The target is the aspartyl/asparaginyl beta-hydroxylase domain-containing protein from Caballeronia.

Target sequence: MFMDPSVFTFTHALERNWRMVRDEFLGVAHYARAWHETSIYSGTWRVCGLFDVHEGARIEPAATLCARTVALLESCVPTRLGAGFSALGPHSHIAAHSGYEGLMLRCHLGLSIPVGNCRLRVGDQEQGWEEGRCLVFDDHCVHEAWNETDEVRVVLIVDFARDSHDRAAR

Starting minibinder: MTFKVINIVKVGGIIAFLLEKGDDYFLAVADEDSDPDSSPFAIILYDDDDDLDSKATFDPETETLTFDDLEELLR

Computed backbone of the complex, before any changes:
Amino acid sequence: MFMDPSVFTFTHALERNWRMVRDEFLGVAHYARAWHETSIYSGTWRVCGLFDVHEGARIEPAATLCARTVALLESCVPTRLGAGFSALGPHSHIAAHSGYEGLMLRCHLGLSIPVGNCRLRVGDQEQGWEEGRCLVFDDHCVHEAWNETDEVRVVLIVDFARDSHDRAAR
Amino acid sequence: MTFKVINIVKVGGIIAFLLEKGDDYFLAVADEDSDPDSSPFAIILYDDDDDLDSKATFDPETETLTFDDLEELLR
Repeated sequence: MFMDPSVFTFTHALERNWRMVRDEFLGVAHYARAWHETSIYSGTWRVCGLFDVHEGARIEPAATLCARTVALLESCVPTRLGAGFSALGPHSHIAAHSGYEGLMLRCHLGLSIPVGNCRLRVGDQEQGWEEGRCLVFDDHCVHEAWNETDEVRVVLIVDFARDSHDRAAR
Repeated sequence: MTFKVINIVKVGGIIAFLLEKGDDYFLAVADEDSDPDSSPFAIILYDDDDDLDSKATFDPETETLTFDDLEELLR
């Protein structure tokens, strides 16, 4: 399900600094690679990683090239797992799926959001992205994404541990 | 102008300061060769639409970063 982003202090820092994050993405956009699970999407879906989801380690050269974004994430997301940029191309669809088991939440910071039909469904709820704003949801819930516009949709993805969510949310 | 320092991170050739003022969080960065203990030092404060080139003083006792007047930057 979607959660109120404001209960997670780091979303305030991401939203305040979103233009810096977008500007660093533009410098590494050419490093983005097609997402490896080609069976779950149609169209174009490219990702440029900053932190490895399994170990939380920086991914080079993007982490050095996006030093300010990396510093922001290391400073304000204490239970961070993985993070990276996600570009969903024109007329593209990420089919319904669920993420890994466990207590992981996912934050999307809108960096470039086309006008038109771009939306994320989590369970029975749908929301659109907004530039400079965060969405937070449980990645284990079934979720699905569309970009039915002629432009690319770009977000920063930050995965973080559910334990911080339990303390902040409650 | 004075900010509370939440965290200091070294990455990618920079020293980054996560700053809190009111309900907002700001990022300020200095070159990795800067010595925050040698005040004032050159630093860039990021704001939504503007980057502010400034000189700042870090007080490790209070964990605060104080930015100089813009007129001093023009000297």

All structures and outcomes here were computed rather than measured, with each effect judged from a prediction of the interface.

## Leu27Thr

The binder's Leu27, on strand 3, rested against the target's Arg68. Replacing it with threonine sent computed binding sharply down, and no reliable pose emerged. A short, polar side chain probably could not cover the same surface.

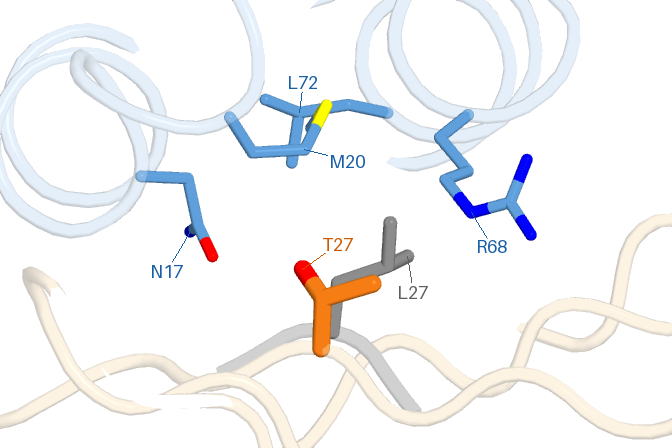
Leu27Thr laid onto the earlier pose near target Met20, Arg68 and Leu72, with the old side chain gray, the new one orange and target residues blue. These views use one predicted model apiece and draw its polar contacts as dashes; some don't hold up in repeat predictions, and the text doesn't count them.

## Val29Tyr

Further along strand 3, Val29 only grazed target Arg68. Val29Tyr ranked higher and became the template, the design on which further mutations were made. The tyrosine lay against Arg68 and hydrogen-bonded to it, suggesting that extra reach helped. The binder's Tyr46 meanwhile left Arg68 for target Asn17 and Met20.

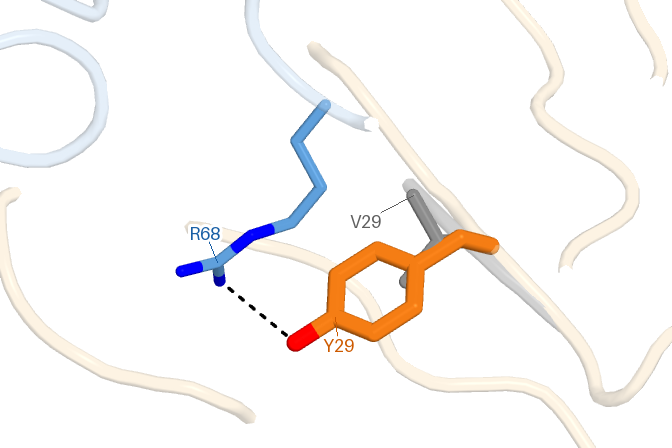
Val29Tyr beside target Arg68.

## Tyr25Asn

Tyr25, also on strand 3, packed against target His12 and Ala13 and made a backbone hydrogen bond to Asn17. With asparagine there, the modelled interface deteriorated badly. Asn25 kept Ala13 but lost His12, and its backbone bond shifted to Arg16. The ring's broad surface was probably what it lacked.

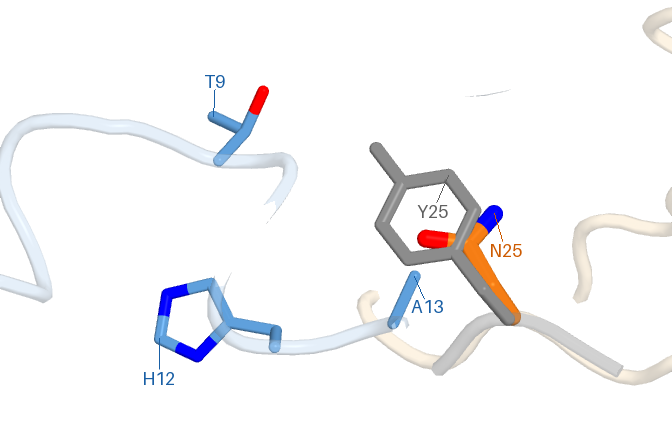
Tyr25Asn with target Thr9, His12 and Ala13.

## Asp24Lys, Tyr25Trp and Asp47Glu

This variant replaced Asp24, which brushed target Arg16, Tyr25, which covered His12 and Ala13, and the loop residue Asp47, which formed a salt bridge with Arg16. It was a much poorer predicted binder. Glu47 kept the bridge, Trp25 traded His12 for Thr9 and Cys76, and Lys24 put a positive charge beside Arg16. Repulsion is plausible, though no mutation was tested alone.

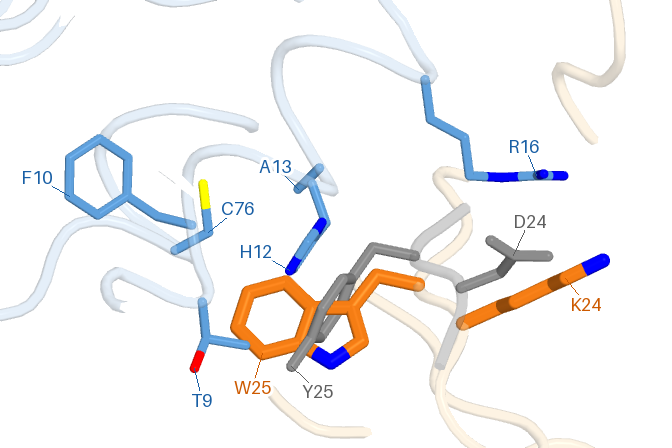
Tyr25Trp and Asp24Lys near target Thr9, His12, Ala13, Arg16 and Cys76.

## Ile6Glu

On strand 1, Ile6 had marginal contact with target Ser75. Glutamate left computed binding essentially unchanged and was not kept. It found no lasting partner, so this position probably contributed little directly.

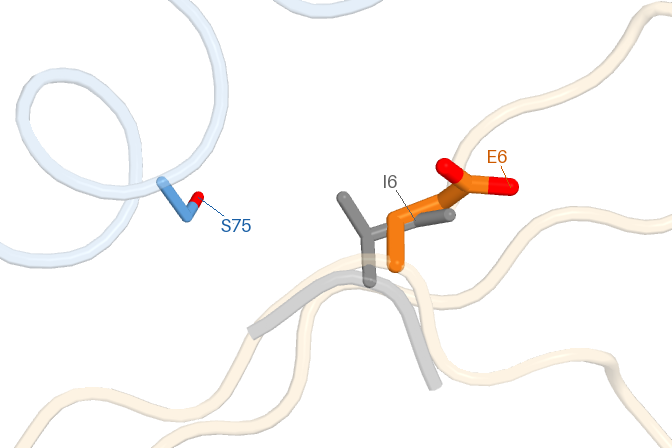
Ile6Glu near target Ser75.

## Lys10Leu

Lys10, on strand 1, hydrogen-bonded to target Arg58 through the backbone. Lys10Leu ranked far lower and could not be placed with confidence. The contacts do not explain this, since leucine has the same backbone atoms.

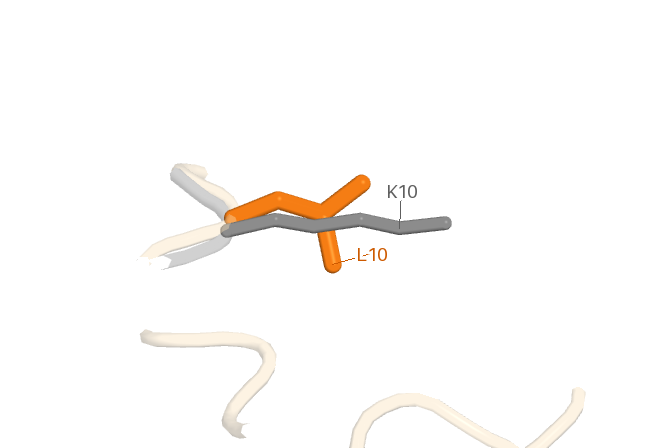
Lys10Leu, with no target residue close enough to be drawn.

## Val11Met

Next door, Val11 nestled among target Arg58, Ala67, Val70 and Ala71. Computed binding fell steeply with methionine, and the pose became uncertain. The site may have had too little room for a longer side chain.

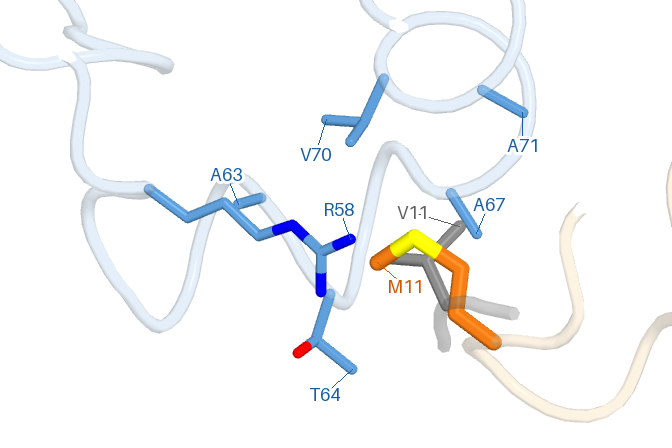
Val11Met among target Arg58, Ala67, Val70 and Ala71.

## Ile6Leu, Tyr29Val and Ala30Ser

Ile6 skimmed target Ser75, Tyr29 packed and hydrogen-bonded with Arg68, and Ala30 had no regular partner. Mutating them together gave a variant predicted to bind more weakly. Leu6 and Ser30 made no stable contact, while Val29 hardly reached Arg68. Given the earlier Val29Tyr result, losing the tyrosine was the likeliest cause.

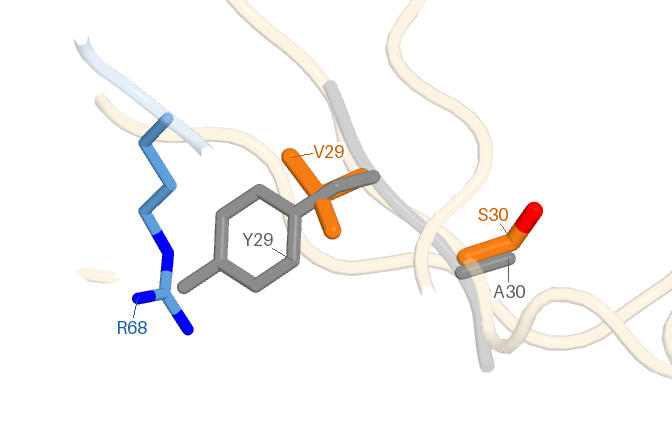
Tyr29Val and Ala30Ser with target Arg68.

## Tyr46Phe

On strand 4, Tyr46 packed against target Asn17 and Met20 and hydrogen-bonded to the Met20 backbone. Removing its hydroxyl produced a poorer predicted binder. Phe46 lay against Arg19 and Met20 without the hydrogen bond or the Asn17 contact, which may account for the drop.

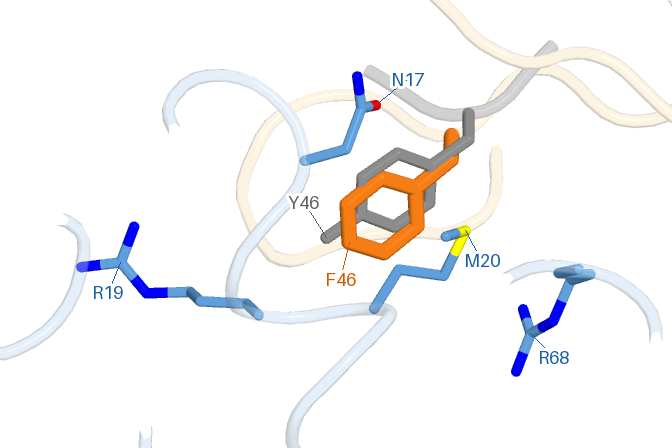
Tyr46Phe near target Asn17, Arg19, Met20 and Arg68.

## Lys10Arg, Val11Leu and Asp47Leu

These mutations affected Lys10, with its backbone bond to target Arg58, Val11, in the patch around Ala67 and Ala71, and Asp47, paired with Arg16. The variant ranked far lower, with no dependable pose. Crowding at position 11 would echo Val11Met, but the other substitutions could equally have been responsible.

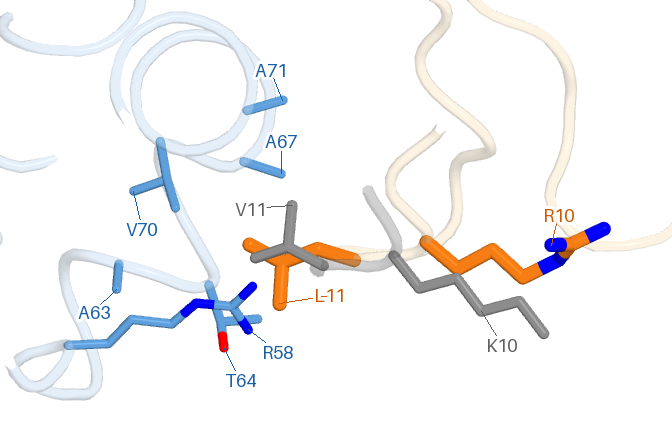
Val11Leu and Lys10Arg near target Arg58, Ala67, Val70 and Ala71.

## Tyr25Leu

Tyr25, still lying on target His12 and Ala13, was next changed to leucine. Computed binding dropped heavily, and the complex had no convincing arrangement. With asparagine also faring badly, this suggested that the site needed a large, flat ring, and that hydrophobicity alone was insufficient.

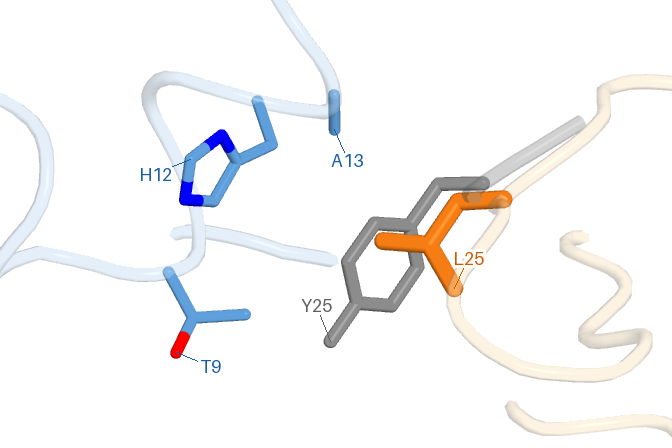
Tyr25Leu beside target Thr9, His12 and Ala13.

## Leu27Phe

In the template, Leu27 touched target Met20 as well as Arg68. The modelled interface improved with phenylalanine, and the mutation was carried forward. Phe27 kept those contacts and added Ala71 and Leu72, apparently filling a largely nonpolar hollow more completely.

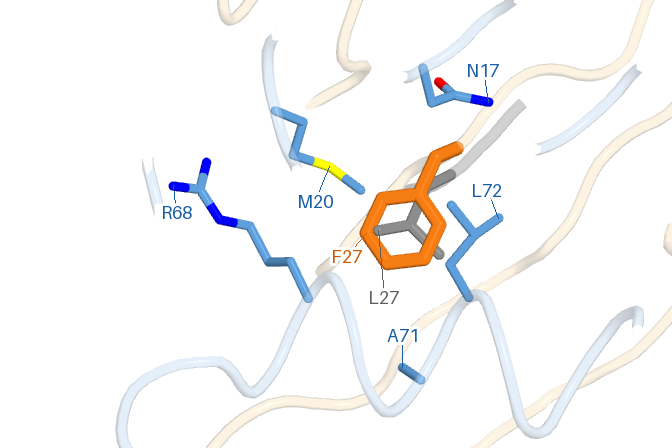
Leu27Phe among target Met20, Arg68, Ala71 and Leu72.

## Val11Ser

Val11, packed against target Arg58, Ala67, Val70 and Ala71, was now swapped for serine. This variant was predicted to bind more tightly and became the template. Ser11 hydrogen-bonded to Arg58 and Glu74, although the binder's Lys10 lost its backbone bond to Arg58. A small hydroxyl-bearing residue seemed to suit this tight spot with charged edges.

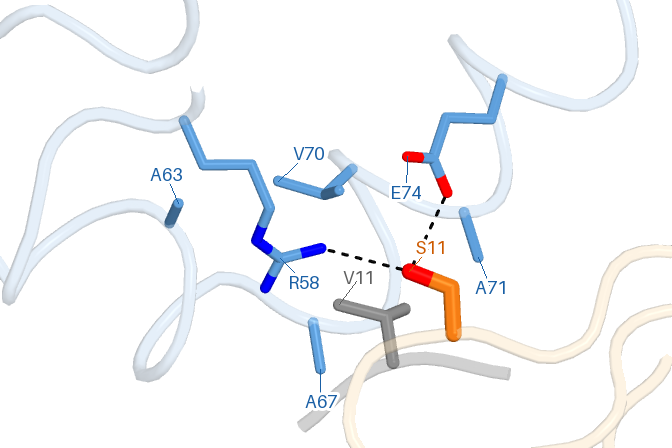
Val11Ser near target Arg58, Ala67, Ala71 and Glu74.

## Phe27Val

Phe27 spanned target Met20, Arg68, Ala71 and Leu72. Valine in its place made a far poorer predicted binder with no trustworthy pose. Valine resembles threonine in shape but is nonpolar, so their shared failure pointed to insufficient size more than to polarity.

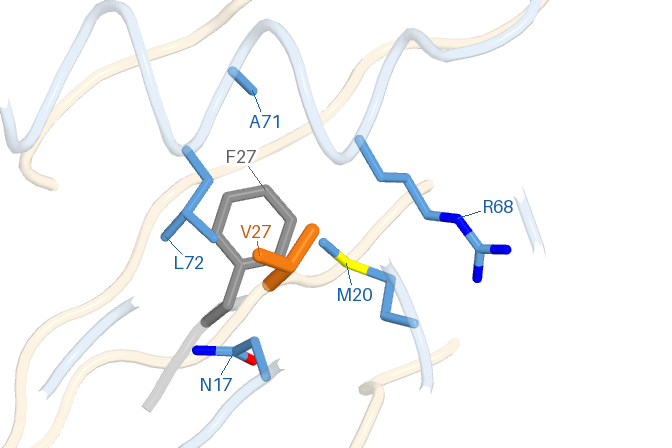
Phe27Val with target Met20, Arg68, Ala71 and Leu72.

## Ile14Met, Tyr46Phe and Asp48Gly

Ile14, on strand 2, touched target Arg68 and Ala71. Tyr46 met Asn17 and Met20, and the loop residue Asp48 formed a salt bridge with Arg19. Computed binding went up when all three changed, making this the new template.

Met14 packed against Ala67 and Arg68, and Phe46 against Asn17, Arg19 and Met20. Gly48 made little contact, but the binder's Asp49 took over the Arg19 bridge, while Asp47 exchanged its Arg16 bridge for a backbone hydrogen bond. Glycine may have let the loop resettle, though no single mutation can be credited. Tyr46Phe alone had lowered the ranking of an earlier template.

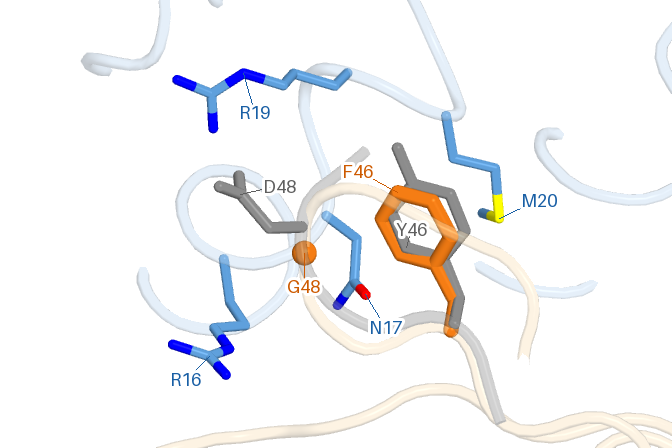
Tyr46Phe and Asp48Gly near target Arg16, Asn17, Arg19 and Met20.

## Met14Glu, Phe27Tyr and Asp51Gln

All three original residues met target Arg68: Met14 also touched Ala67, Phe27 also touched Met20, Ala71 and Leu72, and Asp51, on strand 5, made a salt bridge. The modelled interface deteriorated greatly. Glu14 formed its own bridge to Arg68, but Gln51 scarcely reached it and Tyr27 lost Ala71 and Leu72. A hydroxyl may fit poorly in that hollow, though its effect was not isolated.

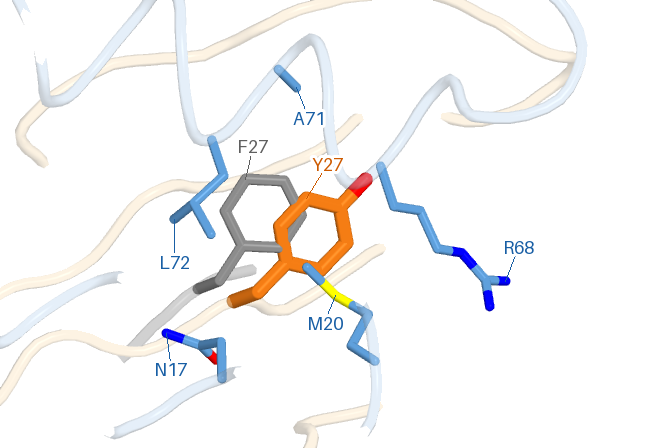
Phe27Tyr near target Met20, Arg68, Ala71 and Leu72.

## Ser11Asp, Tyr25Trp and Tyr29Phe

Ser11 hydrogen-bonded to target Arg58 and Glu74, Tyr25 covered Thr9, His12 and Ala13, and Tyr29 by now simply packed against Arg68. The combined variant ranked lower and was set aside. Trp25 and Phe29 preserved their predecessors' contacts, while Asp11 bridged to Arg58 but sat close to the negative Glu74. That repulsion is a possible cause, untested by itself.

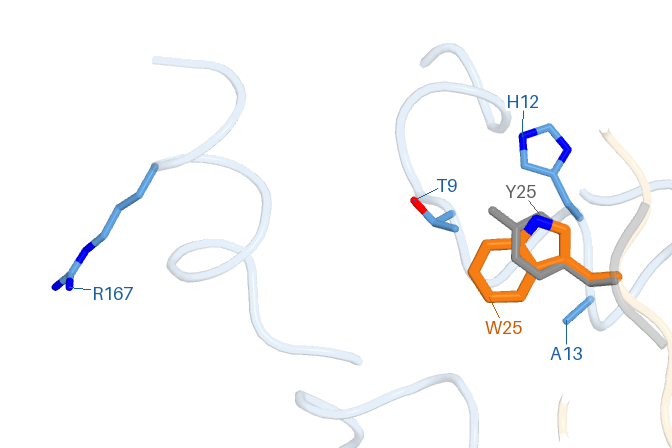
Tyr25Trp beside target Thr9, His12 and Ala13.

## What this target wants

The best design carried Val11Ser, Ile14Met, Leu27Phe, Val29Tyr, Tyr46Phe and Asp48Gly. It ranked far above the start and had a confidently predicted interface.

Final sequence: MTFKVINIVKSGGMIAFLLEKGDDYFFAYADEDSDPDSSPFAIILFDGDDDLDSKATFDPETETLTFDDLEELLR

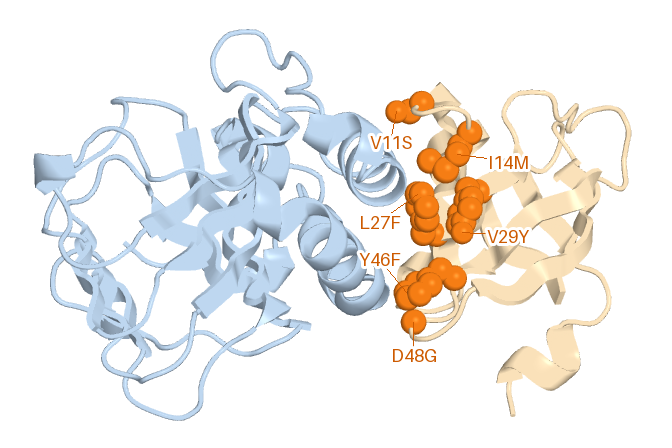
The final complex, with the target pale blue, the binder pale orange and the side chains that differ from the start as orange spheres.

The predictions favor aromatic residues along the binder's strand 3: tyrosine at 25 over target Thr9, His12 and Ala13, phenylalanine at 27 among Met20, Arg68, Ala71 and Leu72, and tyrosine at 29 against Arg68. At binder position 11, they favor a small, uncharged hydrogen-bonding residue between target Arg58 and Glu74.

In the final model, the binder's Val9, Met14, Leu18 and Phe46 added packing, while its Asp24, Asp49 and Asp51 paired with target Arg16, Arg19 and Arg68, respectively. These contacts suggest a preference for acidic edges, but their individual value is less certain.

The predictions argue against shrinking binder residues 25 or 27, lengthening residue 11, or replacing Lys10 with leucine. More tentatively, they discourage placing a like charge beside target Arg16 or Glu74.